# Nanobody variants against a TfoX C-terminal domain-containing protein

The target was a TfoX C-terminal domain-containing protein from Alphaproteobacteria.

Target sequence: MKMTRKISQMRNLGPAMERMLAEIDIRNEDDLREKGAIDAWHQLRFVFGKRISLVALYAMHASLEDRLWQDVSKQEKARLKRAATESKTSRNNAKAAPATQHGQD

Starting nanobody, numbered sequentially along the chain: EVQLVESGGGLVQAGGSLRLSCAASGFSVRIFDMGWYRQAPGKQRVVVASIKFLGSTNYPDSVKGRFTISRDNAKNTVYLQMNSLKPEDTAVYYCAKIRHTSVDSVDHWGQGTQVTVSS

Folding the sequences together gives this model.
């Protein structure tokens, strides 16, 4: 039997994260699971900016699997980071221009 | 405490234009996906425009090129500009706060505003 938990009752997540997630209508475990960690992280980044680090992404991912975020492997972190940070900018365009720009976190 | 209040509906001749407004309270339209839906008599409510919080928009083919969704974050208001109206556009139009990234999952609906397009 599964009972939905408040965000602050989930592993890796506390009252501060609960307050921030509530601003984007994520109030409990079922809401976070339906949204998914990557989409939740993007929306939190949009609302709160750089206060939302990649650690928050790893924490939400791990919490949905009932794991400590410290147990997320380096390979998993790299995969999550790529999925979260690359998909939005890759369509910037085909400007034949030189290149370059920038790095990614 | 979320409220969505539509206005701007009415009777218009085919070929005409209307602009619908959706005044939102209890949340910020800036940070959520929003949509306009319509329901003709006896039909299911269907999406006619959506706008994601990052700004991208989507329209079904039946209205693409004629309808434009926009928002004014300072007024916390979403708009639907409807041009080249046809009798088949006659429906009740609803503003909606979209719960997730899918237009099929609506968190809150407005009360609706009637649009009637006469031939």

All structures and outcomes were predicted by computation, and none was measured in an experiment.

Mutant 1. The swap was H100->Y in the binder's CDR3, where the histidine had packed against target E34 and hydrogen-bonded to it. With this swap, affinity was predicted to decrease, and the starting design remained the running best. The tyrosine hydrogen-bonded to target D31 instead and lay against D31, E34 and K35 in a shifted pose. In this setting, the wider contact may not have made up for the lost bond to E34.

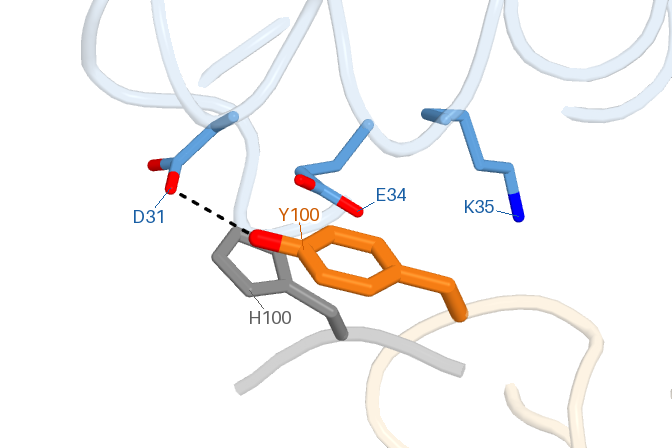
H100->Y beside target D31, E34 and K35, with the old side chain gray, the new one orange and target residues blue. Each close-up shows one of several predicted models, with close polar atoms joined by dashes; the description keeps to bonds found in a majority of the models.

Mutant 2. R30->I/F32->K changed two CDR1 residues. Binder R30 had only grazed target F46 and V47, while F32 had rested on target I24 and D25. The predicted outcome for binding was a steep decline, and both swaps were dropped. The mutant could not be placed reliably on the target. Putting a charged side chain where a ring had covered I24 was a plausible cause, although the swaps were not tested separately.

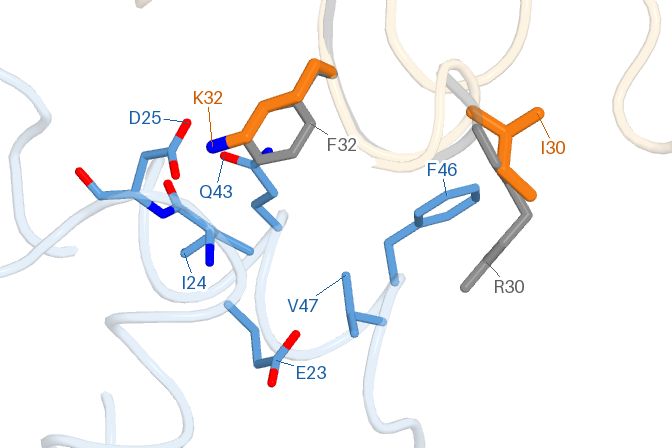
R30->I/F32->K overlaid on the earlier pose, near target I24, D25, F46 and V47.

Mutant 3. I31->P replaced a CDR1 residue whose side chain had packed against target F46 and V47 and whose backbone had hydrogen-bonded to target Q43. Set against the running best, its computed affinity came out far behind, so I31 stayed. No dependable pose emerged. Proline lacks an amide hydrogen and restricts the backbone, so it may have disturbed both the bond to Q43 and the loop's hydrophobic fit.

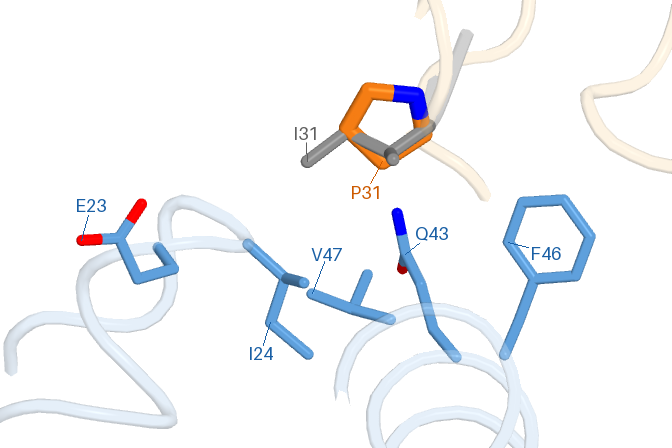
I31->P overlaid on the earlier pose, near target Q43, F46 and V47.

Mutant 4. L54->G removed a CDR2 side chain that had leaned on target F46. Affinity was expected to increase with this swap, and the mutant became the running best. Glycine made only marginal contact with F46, but the binder moved and its neighboring F53 gained packing against target H42. The benefit probably came from this reseating of the CDR2 loop, which the leucine may have hindered.

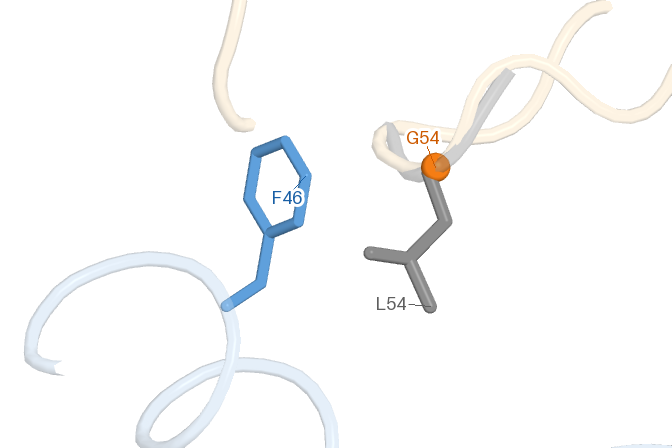
L54->G beside target F46, with the previous binder overlaid on the new pose.

Mutant 5. G54->A added a methyl group where the binder's glycine had just brushed target F46. The modelled result was essentially no change in binding, and G54 was kept. The pose shifted, but alanine hardly reached F46 either. This suggested that the position did not depend on the unusual backbone freedom of glycine.

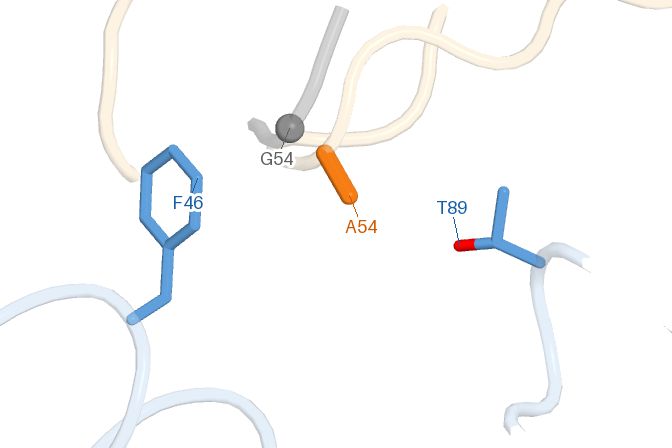
G54->A with target F46 and T89.

Mutant 6. F53->W/V103->F enlarged one residue each in CDR2 and CDR3. Binder F53 had packed against target H42, Q43 and F46, whereas V103 had made no consistent contact. In predicted affinity the mutant fell behind the running best, and it was set aside. Tryptophan kept the same three partners, and F103 only skimmed target E34. As the pose shifted, binder R30 settled on target F46, and binder T101 took over from H100 in packing against E34. Either larger ring could have pushed the binder into a less favorable fit.

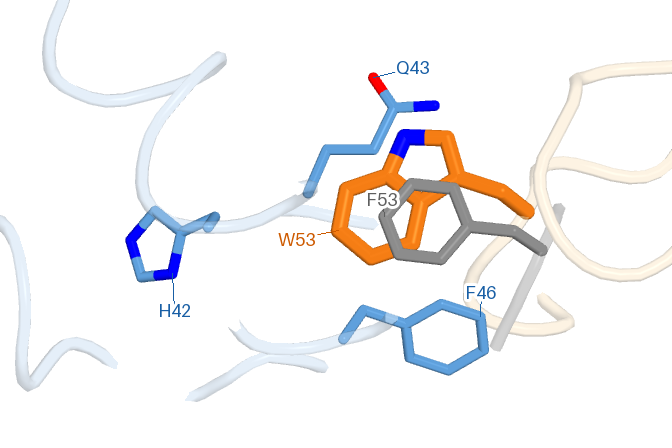
F53->W with target H42, Q43 and F46.

Mutant 7. R99->K/D107->S altered two charged CDR3 residues. Binder R99 had formed salt bridges with target D31 and E34. Binder D107 had no stable contact in the running best, though it had sat near the like charge of target D25 in the starting design. With both swaps, affinity was predicted to rise, and the pair was carried forward alongside G54. In the shifted pose K99 bridged only to E34, and S107 made no lasting contact, so the contacts did not explain the gain. Removing a negative charge near an acidic surface may have helped, but neither swap was isolated.

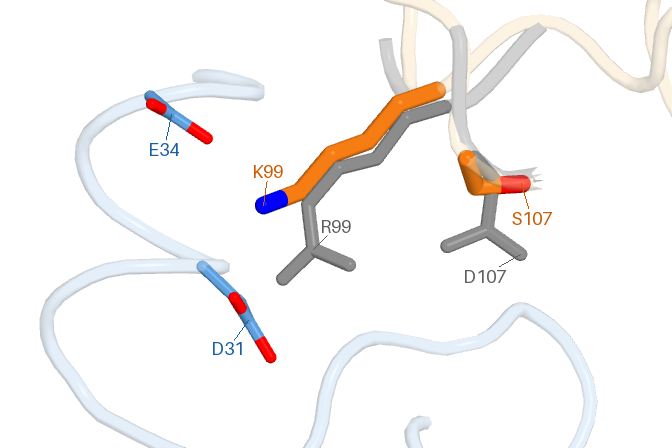
R99->K/D107->S with target D31 and E34, the previous binder overlaid on the new pose.

Mutant 8. F32->S/T57->I paired a CDR1 swap with one in CDR2. Binder F32 had covered target I24 and D25, and T57 had no regular partner on the target. The computed outcome was a large loss of binding, and the running best was unchanged. No reliable complex was obtained. Mutant 2 had also lost F32, with a different accompanying swap, which pointed to the phenyl ring as an important anchor without proving it.

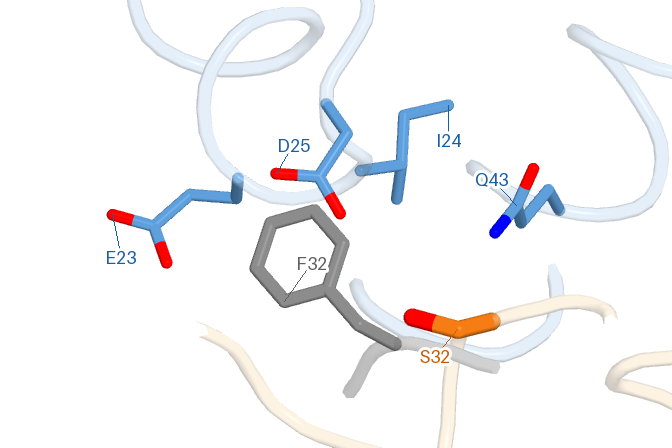
F32->S with target E23, I24, D25 and Q43.

Mutant 9. H100->D put an acid in CDR3, where the histidine by now lay against target D31, E34 and K35 and hydrogen-bonded to E34. Its predicted affinity trailed the running best by a wide margin, and the swap was discarded. The binder found no well-defined position. A carboxylate was probably repelled by D31 and E34 despite the nearby K35, and the short side chain offered less packing surface than a ring.

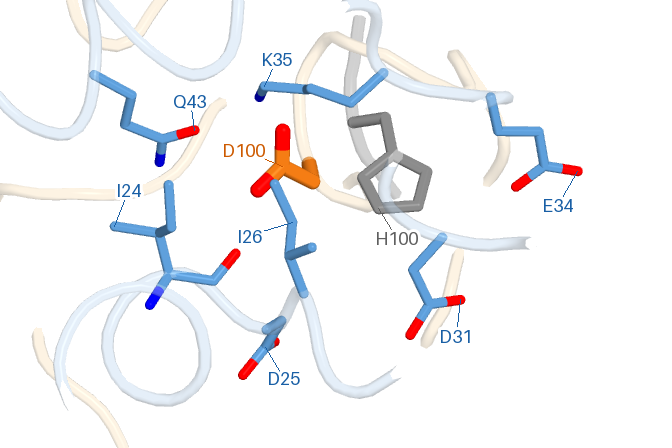
H100->D overlaid on the earlier pose, near target D25, I26, D31, E34 and K35.

Mutant 10. R30->K/I31->V made two conservative changes in CDR1. Binder R30 had lightly touched target F46, while I31 had packed against F46 and V47 and bonded through its backbone to target Q43. Given these swaps, affinity was expected to fall sharply, and neither was kept. The pose moved and K30 came to rest on F46. V31 retained the backbone bond and the contact with V47 but lost F46. Valine, one carbon smaller, may have been too short to span both hydrophobic residues, though a cost from K30 could not be excluded.

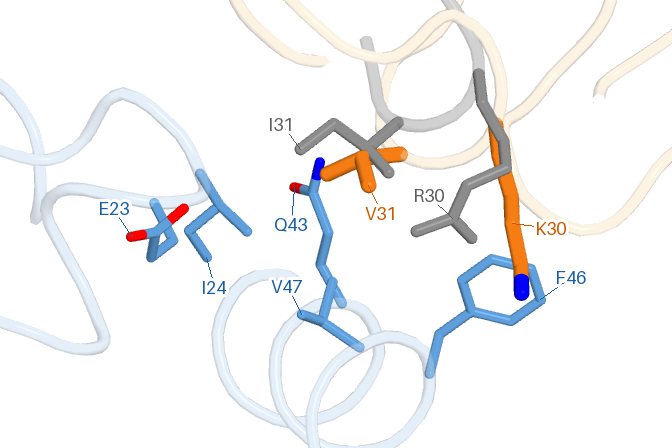
R30->K/I31->V with target Q43, F46 and V47.

Mutant 11. F53->L/T57->Y changed two CDR2 residues. Binder F53 had sat against target Q43 and F46, and T57 had made no persistent contact. The result was a severe decline in modelled binding, so both original residues stayed. The mutant gave no trustworthy pose. Leucine is hydrophobic but lacks a flat aromatic face to set against F46, which may have mattered, as may the added bulk at position 57.

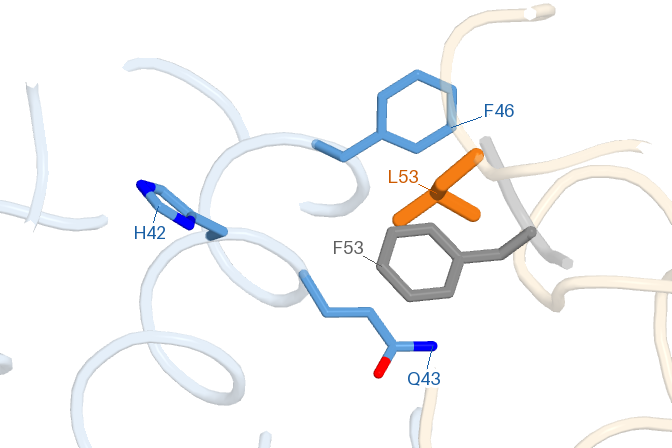
F53->L with target H42, Q43 and F46.

Mutant 12. G54->Y/H100->Y introduced tyrosines into CDR2 and CDR3. Binder G54 had scarcely met target F46, and H100 had packed against target D31, E34 and K35 with a hydrogen bond to E34. Compared with the running best, predicted affinity came out ahead, and both swaps were carried forward. Y54 still only grazed F46. In the shifted pose, Y100 packed against target I26 as well as D31, E34 and K35, hydrogen-bonded to D31 and made a backbone hydrogen bond with K35. Binder K99 lost its salt bridge to E34 but gained packing against target D25, and binder T101 gained a hydrogen bond to target D39. The new contacts suggested a better-seated CDR3. However, H100->Y alone had been unfavorable in mutant 1, so any benefit from it probably depended on the changes at positions 54, 99 or 107, and Y54 may have contributed in its own right.

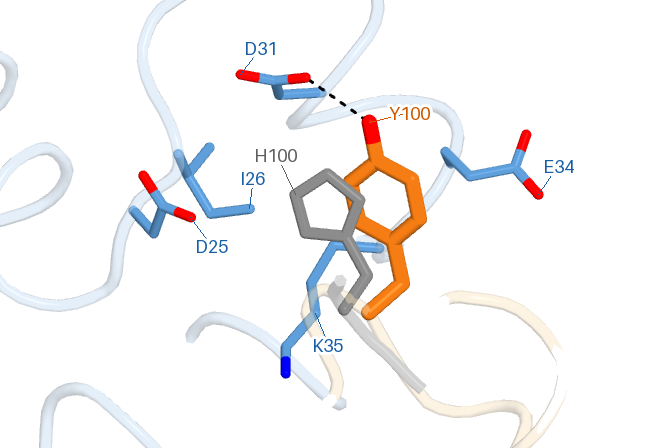
H100->Y with target D25, I26, D31, E34 and K35.

Mutant 13. I31->L moved the branch point of the CDR1 residue that had packed against target F46 and V47 and made a backbone bond to target Q43. With leucine there, affinity was predicted to decrease, and I31 was retained. The pose shifted but all three contacts survived, so they did not account for the loss. The beta-branched shape of isoleucine may have fitted the patch more closely or held the loop better.

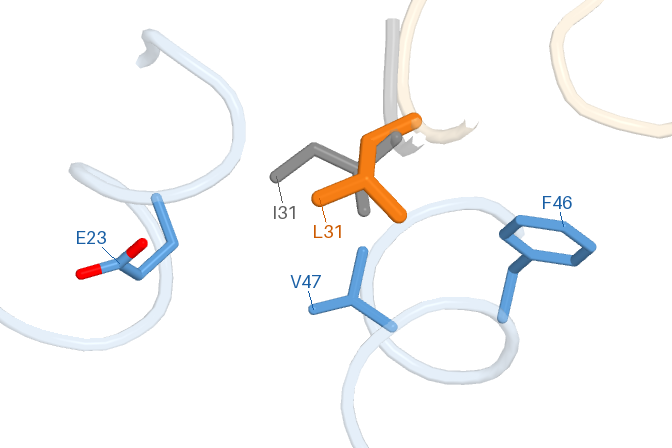
I31->L with target E23, F46 and V47.

Mutant 14. Y54->A/Y100->L replaced both new tyrosines. Binder Y54 had been at the edge of target F46, while Y100 had contacted target I26, D31, E34 and K35 and hydrogen-bonded with D31 and K35. The computed effect on binding was a large decline, and the tyrosines stayed. In the altered pose A54 still brushed F46, but L100 kept only the packing against E34 and K35. Losing the reach and hydrogen bonds of Y100 seemed the likelier cause, since alanine at position 54 had been tolerated in mutant 5, albeit in a different background.

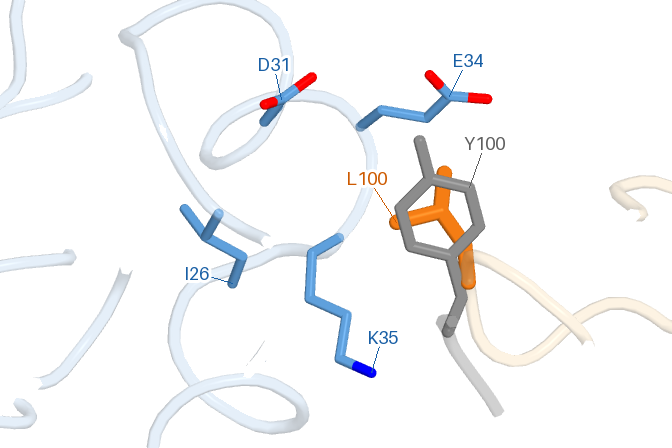
Y100->L with target I26, D31, E34 and K35.

Mutant 15. N58->I put a hydrophobic side chain at a CDR2 position that had no settled contact with the target. Its predicted affinity came out about even with the running best, and N58 was left in place. The pose shifted, but isoleucine found no steady partner either. The position probably lay outside the working interface.

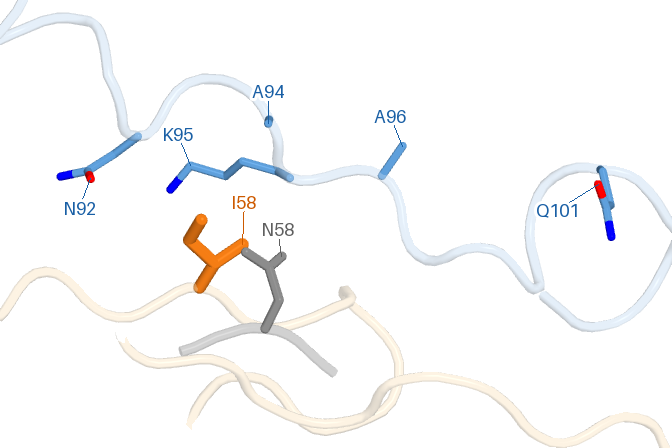
N58->I with target N92, A94, K95, A96 and Q101.

Mutant 16. F53->G/Y54->L removed two adjacent rings from CDR2. Binder F53 had packed against target H42, Q43 and F46, whereas Y54 had made only glancing contact with F46. After these swaps, affinity was expected to drop steeply, and the mutant was not kept. Its placement on the target was uncertain. Loss of the F53 ring was the likely main cause, in line with mutant 11, although leucine at position 54 had also fared worse than glycine earlier.

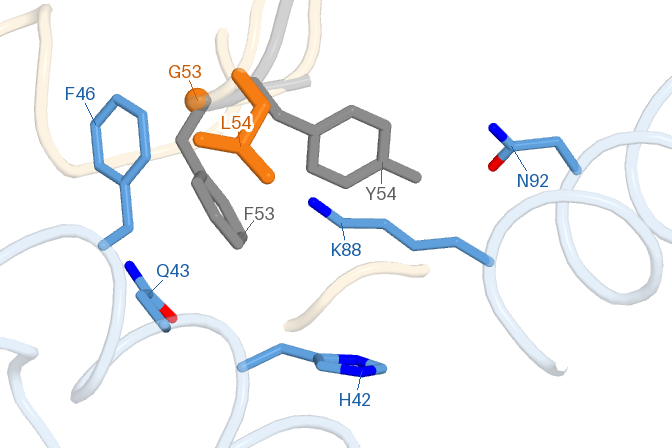
F53->G/Y54->L overlaid on the earlier pose, near target H42, Q43 and F46.

Mutant 17. Y54->F took the hydroxyl off the CDR2 tyrosine that had skimmed target F46. The predicted outcome was no appreciable change in binding, and Y54 was kept. In a shifted pose, phenylalanine lay against target R91. The hydroxyl therefore seemed dispensable, and the new contact brought no evident advantage.

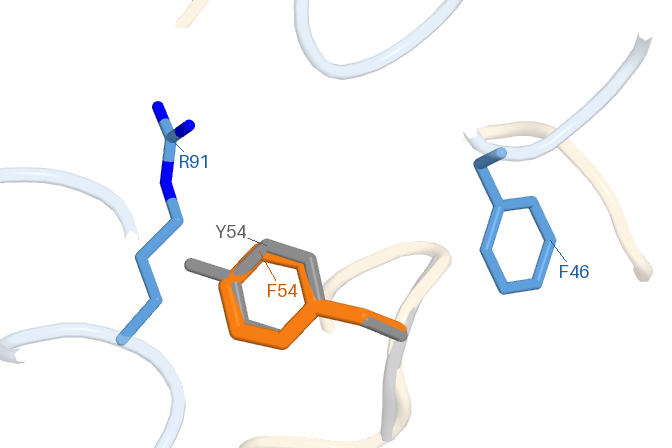
Y54->F with target F46 and R91, the previous binder overlaid on the new pose.

The best design overall was mutant 12, which differed from the start by L54->Y/R99->K/H100->Y/D107->S. Its predicted binding was far better than that of the starting nanobody, and its interface was modelled with confidence.

Final sequence: EVQLVESGGGLVQAGGSLRLSCAASGFSVRIFDMGWYRQAPGKQRVVVASIKFYGSTNYPDSVKGRFTISRDNAKNTVYLQMNSLKPEDTAVYYCAKIKYTSVDSVSHWGQGTQVTVSS

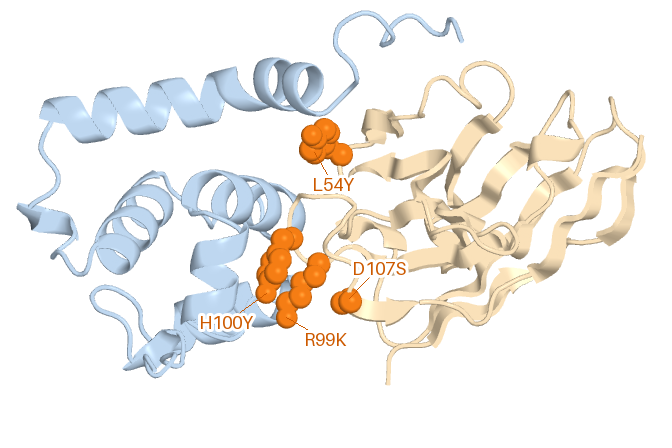
The whole final complex, with the target pale blue, the binder pale orange and side chains that differ from the start as orange spheres.

The predictions favored a binder with three hydrophobic anchors in CDR1 and CDR2. I31 spanned target F46 and V47 while its backbone bonded to Q43, and even leucine was a poorer substitute. F32 covered target I24 and D25, and F53 lay against the helical target residues H42, Q43 and F46. Every mutant that replaced either phenylalanine was predicted to bind less well, although each carried a second swap.

Against the target's acidic surface, the predictions favored positive charges and hydrogen-bonding side chains in CDR3. Binder K97 formed a salt bridge with target D25, K99 packed against D25 and bridged to target D31, and T101 hydrogen-bonded to target D39. Position 100 did best with a polar ring: histidine in the starting background, and tyrosine, reaching target I26, D31, E34 and K35, in the company of Y54, K99 and S107.

Binder position 54 was more permissive, with alanine matching glycine and phenylalanine matching tyrosine, and position 58 accepted isoleucine. The predictions argued against reshaping I31, giving up the F32 or F53 rings, placing leucine at 54, or putting an acidic or probably an aliphatic side chain at 100. They also favored judging a swap together with its background, since H100->Y lost ground alone yet belonged to the best design.